# Changing an antibody against a MerR family regulator

The binder covers a surface of helices and adjoining loops, where exposed leucines and isoleucines lie among charged side chains. The target is a MerR family DNA-binding transcriptional regulator from Succinivibrionaceae, possibly just one domain of it.

Target: MNKIISIGQAAKLLGVHVQTIRNWEKSGKLKPDSISPGGTRRYNLEHILQLSGKEIPVQSDNRYTVA

Starting antibody Fv: VH: QVQLQESGPGLVKPSETLSLTCTVSGGSVSSGGSNWGWIRQPPGKGLEWIGSIVLLEFTFYNPSLKSRVTISVDTSKNQFSLKMNSMTAADTAVYYCARIGPKYIPETGYIVHFLFDYWGQGTLVTVSS VL: QSALTQPPSVSGAPGQRVAISCTGSSANIGAGYNVHWYQQLPRTAPKLLIYGNKYRPSGVPDRFSGSQSGTSASLVITGLQPEDEADYFCQSVGSDTPLLVFGTGTKVTVL

In silico complex, binder last:
């Protein structure tokens, strides 16, 4: 079943700041599955989980940690 | 530092429901990027992942156990729990709770996920008639 | 979900090198999913030993190293010591979802 999550939820799951997700969109590394007319980004949970199972780059000036 | 402790009965009769609780201390069960899981180990055997709860709400279970397992979180008590129905002798095992990373790699600045970075001490559950 | 395959046991004398394989498939390790390793000393809970294929948490000696190639991963212990006698498990994500899977486990015996 496809579950849709927000950019904030995707950031929490990946262990990064929301701005990192926005930067990945600009660079083409990760695109939202859809964008509402108001600009709300929506992500498929399964796609985000698949990315989470692999090494995830953090931007050189973004040294976020989850712990 | 985060510490986890399992609690619940050590003896369960066949066909009954196992109910275990993991109490989190030194941190919050609701902290952002941390996720929680249950693992078991039959005596003298290997580790088997039972299931996980992600973002406090999305549950994922081992397909071999999925029909019998429920994982839940109680943020007010700083706990998460395991229920497993229809217990049999084959379910006798040490049951562990654990925190599921993400984890930062200082050497590269990258993050990796789906690892168990803190474990409870384990609790033996025996299923006996 | 199929377990990742490990040899049941390996052994070595103190000071020697031992290696533990962890064999998966093109759908898991071969697709780029990270492998993590755990050490379980007798009658204790498992402890994270190697994460992200090759990185050591603080406090793990550098005689422990990990690597990944193709559909398999390997844990190497150099300078084997008596306290390394334990069970070792690899772990990864299953074939295409957040399903988590452990290896079958390897007992290391120090002769």

All structures and outcomes here are computed, not measured. Numbering is sequential along each chain, and binder residues are labelled heavy or light. Each step alters the best design so far, called the template, and is compared with it.

## Step 1: heavy Gly109 to Lys and Ile111 to Pro

Q: Does this pair favour or disfavour predicted binding?

A: It does neither, so the template stays. In CDR-H3, Ile111 touches target Gly15 and Val58 and forms a backbone hydrogen bond with Ile56. Proline lacks the amide hydrogen for such bonding and rests against target Gly15 and Val16. Lys109 only grazes the target. The contacts leave the tie unexplained.

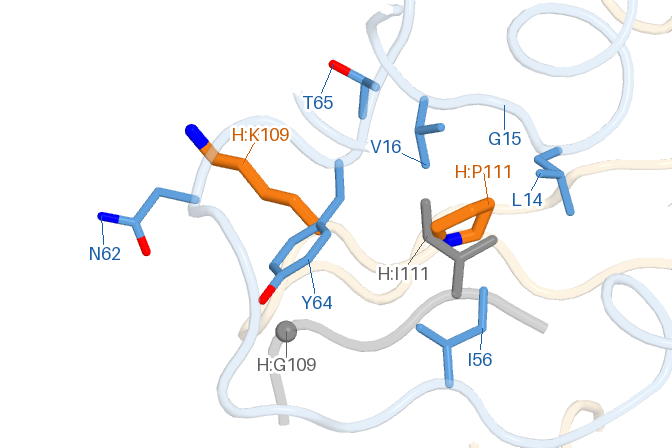
Heavy Ile111 to Pro and Gly109 to Lys near target Gly15, Ile56 and Tyr64, with old side chains gray, new ones orange and target residues blue. Dashes in these pictures mark polar contacts in a single prediction; only those that persist from model to model count as bonds in the text.

## Step 2: heavy Phe58 to Ile and Tyr104 to Asp, light Asp96 to Asn

Q: Are these changes likely to hurt the interaction?

A: Yes, they likely hurt it. Phe58 in CDR-H2 lies against target Lys3, Ile5 and Leu45, and the smaller isoleucine loses Ile5. The other two positions have little contact to begin with, so poorer packing is a plausible cause.

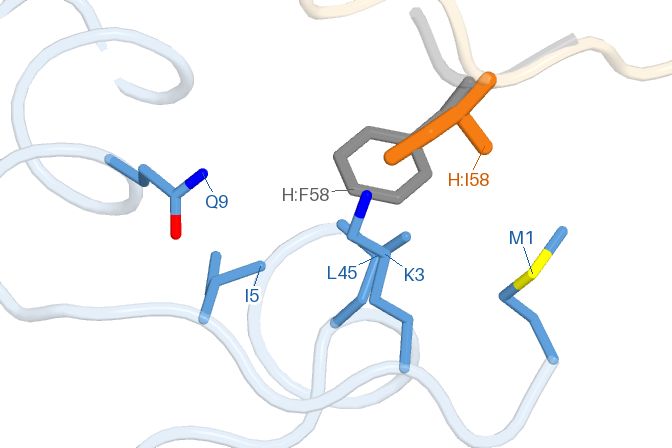
Heavy Phe58 to Ile beside target Lys3, Ile5 and Leu45.

## Step 3: heavy Val54 to Ile and Phe58 to Met

Q: Is this variant predicted to be a stronger or weaker binder?

A: A much weaker one, with no reliable placement on the target. Heavy Val54 only brushes target Leu13. Flexible methionine may replace the flat ring poorly, but either change could be responsible.

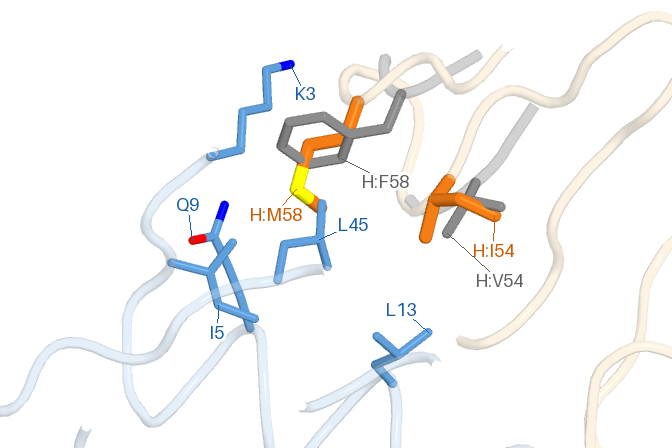
Heavy Phe58 to Met and Val54 to Ile near target Ile5, Leu13 and Leu45.

## Step 4: heavy Phe58 to Ser

Q: Is the serine variant modelled to bind worse than the template?

A: Yes, it is worse. Serine hydrogen-bonds to target Lys3 but gives up the packing against Ile5 and Leu45. This isolated change suggests that covering the hydrophobic patch is worth more than an exposed polar bond.

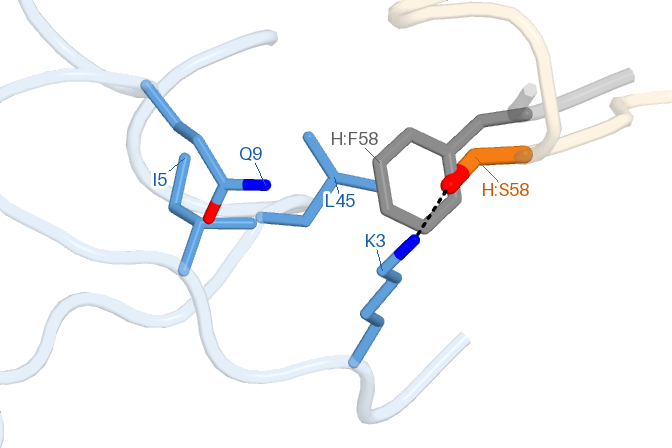
Heavy Phe58 to Ser beside target Lys3, Ile5 and Leu45.

## Step 5: heavy Val54 to Ala and Tyr110 to Ala, light Tyr55 to Ala

Q: What is the net effect on computed binding?

A: A net loss, and the pose becomes uncertain. Heavy Tyr110 lies along target Glu55, Ile56 and Pro57, while the other two residues scarcely reach the target. Alanine removes both its bulk and its hydroxyl, though blame cannot be assigned.

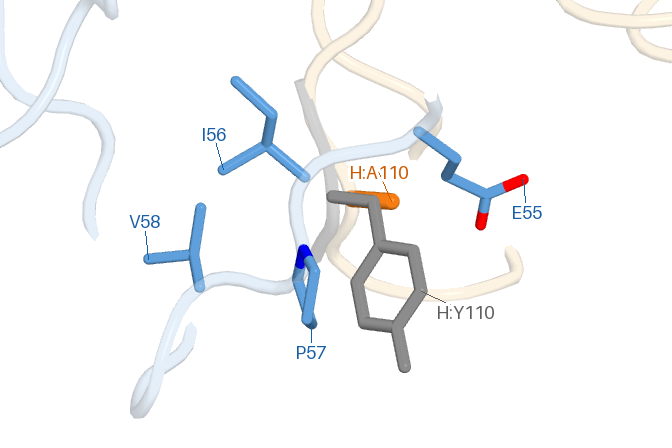
Heavy Tyr110 to Ala beside target Glu55, Ile56 and Pro57.

## Step 6: heavy Phe114 to Asn, light Asp96 to Asn

Q: Do these asparagines favour or disfavour modelled binding?

A: They do neither, and are not kept. Heavy Phe114 covers target Leu49, Ser52 and Gly53, whereas asparagine hydrogen-bonds to Ser52, perhaps an even trade. Light position 96 loses a faint touch on target Glu46.

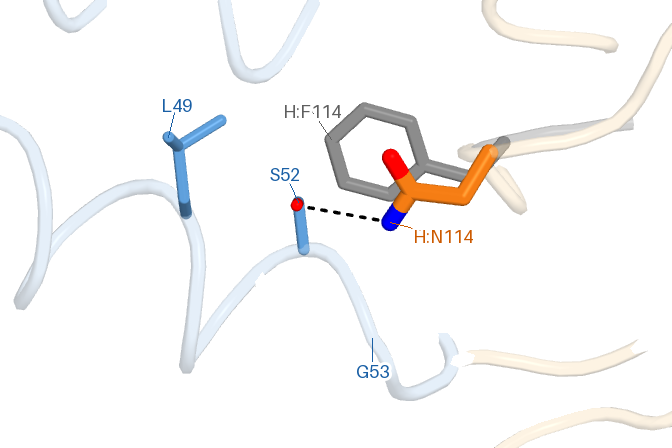
Heavy Phe114 to Asn beside target Leu49, Ser52 and Gly53.

## Step 7: heavy Phe58 to Gly, light Tyr55 to His and Asp96 to Asn

Q: Is this combination likely to hurt binding?

A: Yes, it likely hurts a great deal, and no dependable pose emerges. Both light positions are peripheral. Glycine leaves no side chain to cover target Ile5 and Leu45, making it the main suspect.

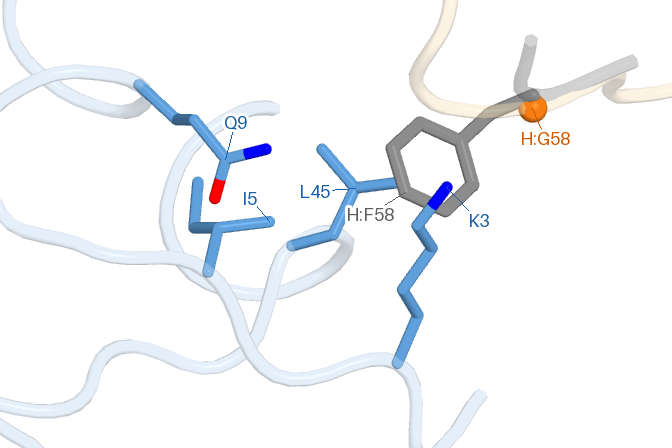
Heavy Phe58 to Gly near target Lys3, Ile5 and Leu45.

## Step 8: heavy Val54 to Met, Tyr110 to Val and Ile111 to Asp

Q: Should we expect a stronger binder or a weaker one?

A: A weaker one is expected, with an uncertain pose. Valine cannot reproduce the tyrosine's reach or polarity, and aspartate brings charge where isoleucine meets target Gly15 and Val58. Their effects cannot be separated from that of Met54.

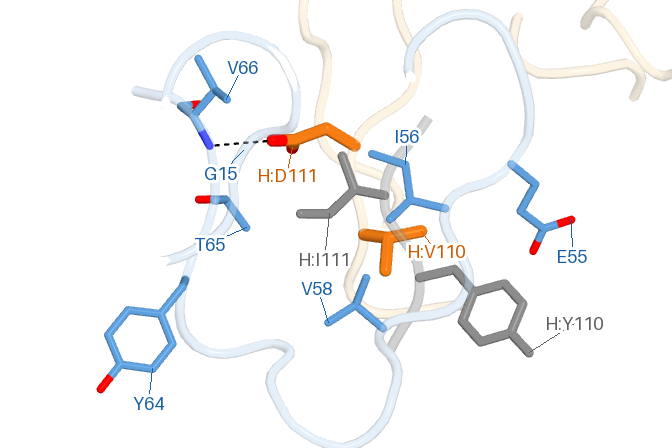
Heavy Ile111 to Asp and Tyr110 to Val near target Gly15, Glu55 and Val58.

## Step 9: heavy Gly33 to Ile, Phe58 to Arg and Phe60 to Trp

Q: Is this variant predicted to bind worse?

A: Yes, far worse, with no trustworthy pose. Both phenylalanines cover target Leu45, and Phe60 also reaches Leu49. Arginine may be repelled by target Lys3, while tryptophan and the new CDR-H1 isoleucine may crowd the interface.

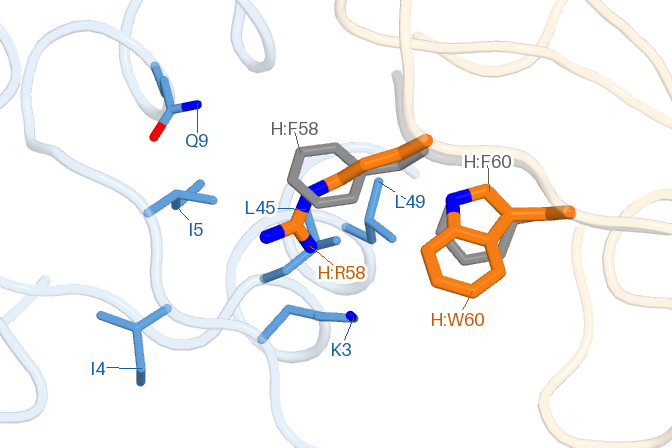
Heavy Phe58 to Arg and Phe60 to Trp, overlaid on the template's pose near target Lys3, Leu45 and Leu49.

## Step 10: heavy Leu55 to Glu and His113 to Asp, light Asp96 to Lys

Q: What is the net predicted effect on binding?

A: A large loss, leaving the placement unresolved. Heavy Leu55 rests on target Lys12 and Leu13, and heavy His113 bonds to the Leu13 backbone and touches Ser52. Burying acids here is probably costly, and aspartate cannot ordinarily donate that bond. The light change may also contribute.

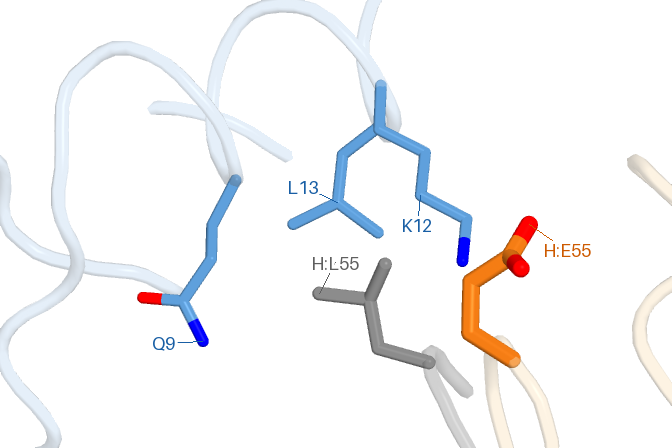
Heavy Leu55 to Glu beside target Gln9, Lys12 and Leu13.

## Step 11: heavy Pro102 to Tyr

Q: Does tyrosine favour or disfavour computed binding?

A: It favours binding and enters the template. Proline touches target Val66, whereas tyrosine settles against Gly15, where the absence of a side chain plausibly leaves room for a ring. Heavy His113 gains contact with target Ile56 but loses its bond to Leu13, so the contacts explain the gain only partly.

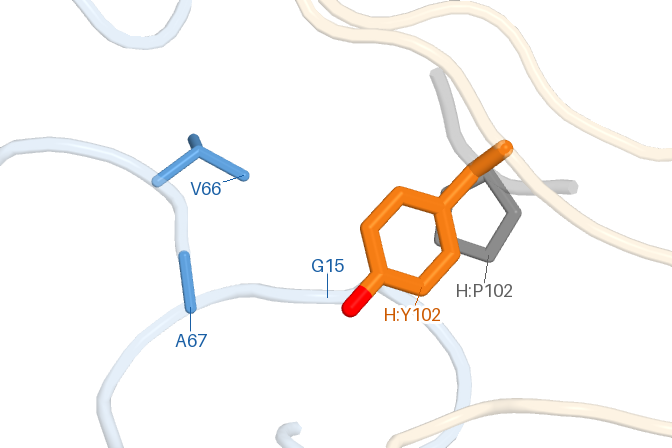
Heavy Pro102 to Tyr near target Gly15 and Val66.

## Step 12: heavy Gly32 to Leu and Phe60 to Trp

Q: Are these substitutions likely to hurt the interaction?

A: Yes, they likely do. Leu32 gains packing against target Lys12, but Trp60 keeps only Leu49 and loses Leu45. Heavy Val54 picks up target Leu45, while heavy Leu55 leaves target Ile5. The larger ring may fit less neatly, though it is not tested alone.

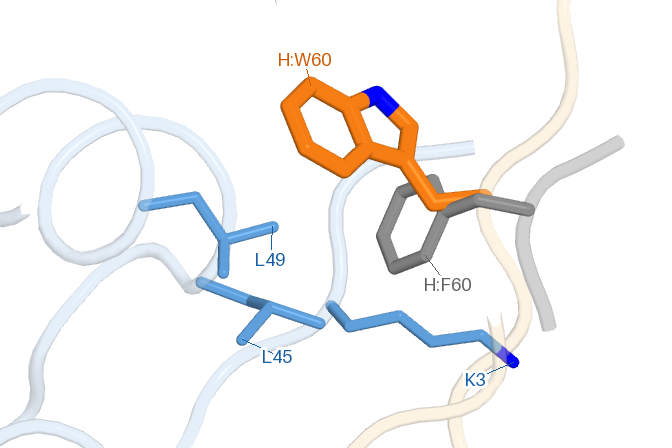
Heavy Phe60 to Trp beside target Leu45 and Leu49.

## Step 13: light Tyr33 to Pro, Tyr55 to Ile and Val93 to Ser

Q: Is the modelled binder stronger or weaker?

A: Weaker. Light Tyr33 in CDR-L1 spans target Gln50, Gly53 and Lys54, but proline retains only Gly53. The other positions remain marginal. The pose shifts and heavy Tyr110 leaves target Ile56 and Pro57, suggesting that the light chain helps position CDR-H3.

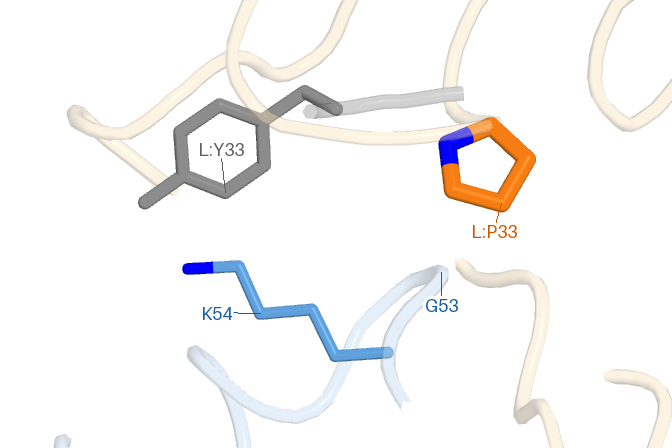
Light Tyr33 to Pro near target Gly53 and Lys54, with the old binder overlaid on the new pose.

## Step 14: heavy Ser30 to Asp, Tyr104 to Phe and Tyr110 to Ser

Q: Is this variant expected to bind worse than the template?

A: No, it is predicted to be better, and all three changes carry forward. Positions 30 and 104 have no stable contact beforehand. Now Asp30 forms a salt bridge and a backbone hydrogen bond with target Lys12, and Phe104 meets hydrophobic Val58. Ser110 gives up target Ile56 and Pro57 but hydrogen-bonds to Glu55, as does heavy Thr108. Each pairing makes chemical sense, but the credit belongs to the set.

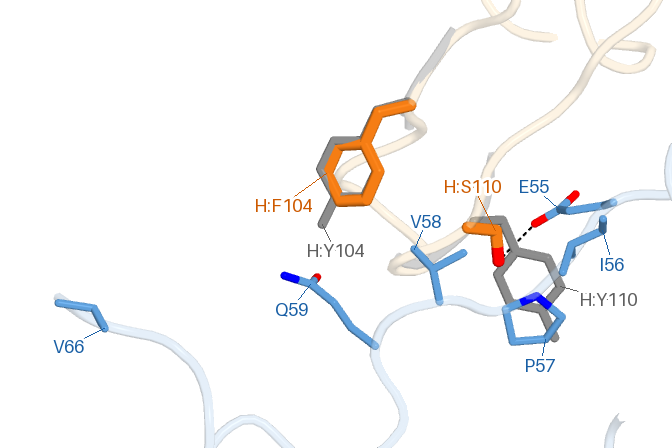
Heavy Tyr110 to Ser and Tyr104 to Phe near target Glu55, Pro57 and Val58.

## Step 15: heavy Ile111 to Pro

Q: What is the net effect on predicted binding?

A: A large loss. The backbone bond to target Ile56 and the packing on Val58 vanish. Heavy Asp30 also releases target Lys12, and heavy Thr108 releases Glu55. Proline is tolerated alongside Lys109 in step 1, so its cost seems to depend on context, perhaps because this template relies more on the loop's exact shape.

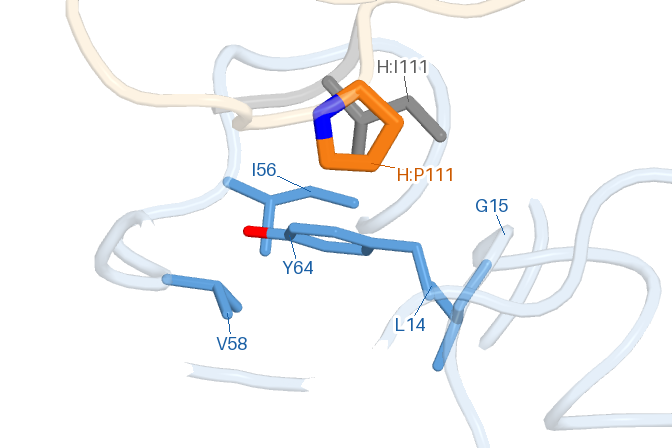
Heavy Ile111 to Pro near target Gly15, Ile56 and Val58.

## Step 16: heavy Phe114 to Asn, light Pro98 to Tyr

Q: Does this pair favour or disfavour modelled binding?

A: It favours binding and becomes the template. Heavy Asn114 again trades packing for a bond to target Ser52. In CDR-L3, Tyr98 keeps proline's contact with target Leu49 and adds Glu46, while light Thr97 gains bonds to the backbone of target Leu49 and Gln50. The tie in step 6 hints that tyrosine matters, without isolating it.

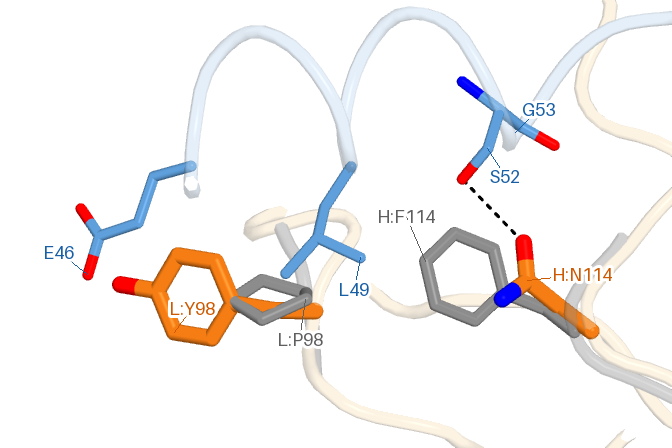
Heavy Phe114 to Asn and light Pro98 to Tyr near target Glu46, Leu49 and Ser52.

## Step 17: heavy Tyr102 to Pro and Phe104 to Tyr, light Tyr98 to Phe

Q: Are these changes likely to hurt binding?

A: Yes, they likely hurt it, so the template stays. Heavy Pro102 exchanges target Gly15 for Val66, and heavy Tyr104 leaves Val58 to bond with Arg63. Light Phe98 keeps tyrosine's partners. Bonds to target Lys12 and Gln59 are lost elsewhere. The heavy reversions seem the likelier cause, consistent with step 11.

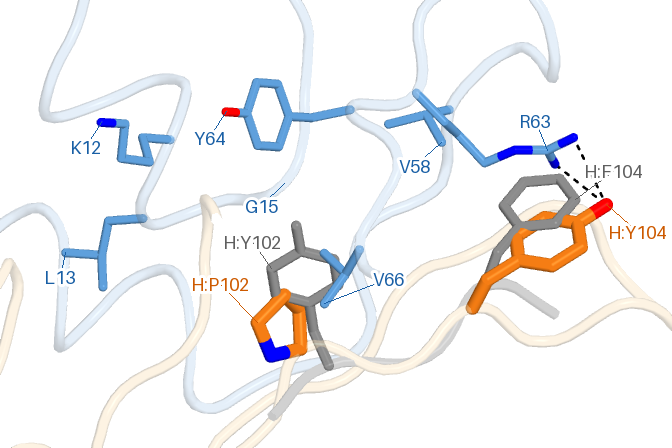
Heavy Phe104 to Tyr and Tyr102 to Pro near target Gly15, Val58, Arg63 and Val66.

## The resulting design

The best design comes from step 16 and carries heavy Asp30, Tyr102, Phe104, Ser110 and Asn114 with light Tyr98. It is predicted to bind far better than the start, with a confidently modelled interface.

Final sequence: VH: QVQLQESGPGLVKPSETLSLTCTVSGGSVDSGGSNWGWIRQPPGKGLEWIGSIVLLEFTFYNPSLKSRVTISVDTSKNQFSLKMNSMTAADTAVYYCARIGYKFIPETGSIVHNLFDYWGQGTLVTVSS VL: QSALTQPPSVSGAPGQRVAISCTGSSANIGAGYNVHWYQQLPRTAPKLLIYGNKYRPSGVPDRFSGSQSGTSASLVITGLQPEDEADYFCQSVGSDTYLLVFGTGTKVTVL

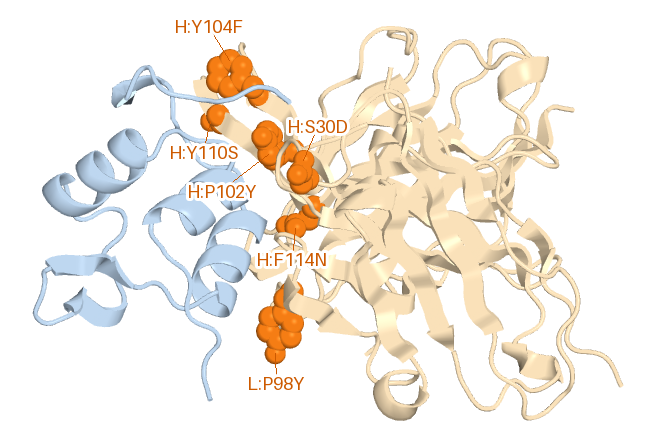
The whole final complex, with the target pale blue, the binder pale orange and side chains that differ from the start as orange spheres.

## What this target wants

The predictions favour hydrophobic cover over target Ile5, Leu13, Leu45 and Leu49, supplied by heavy Leu55, Phe58 and Phe60 and a ring at light 98. They also favour tyrosine at heavy 102 against target Gly15, and heavy Ile111 for its backbone bond to target Ile56 and its contact with Val58, which heavy Phe104 shares. Light Tyr33 and Asn34 hold target Gly53 and Lys54, while heavy His113 sits against target Leu14, Ser52 and Ile56.

Polar partners are favoured within combinations: an acid at heavy 30 near target Lys12, hydroxyls at heavy 108 and 110 for target Glu55, and asparagine at heavy 114 for target Ser52.

The predictions argue most clearly against replacing heavy Phe58, or putting proline at heavy 111 in the improved loop. Tryptophan at heavy 60, proline at light 33 and acids at heavy 55, 111 or 113 also look best avoided, though each is tried only alongside other changes.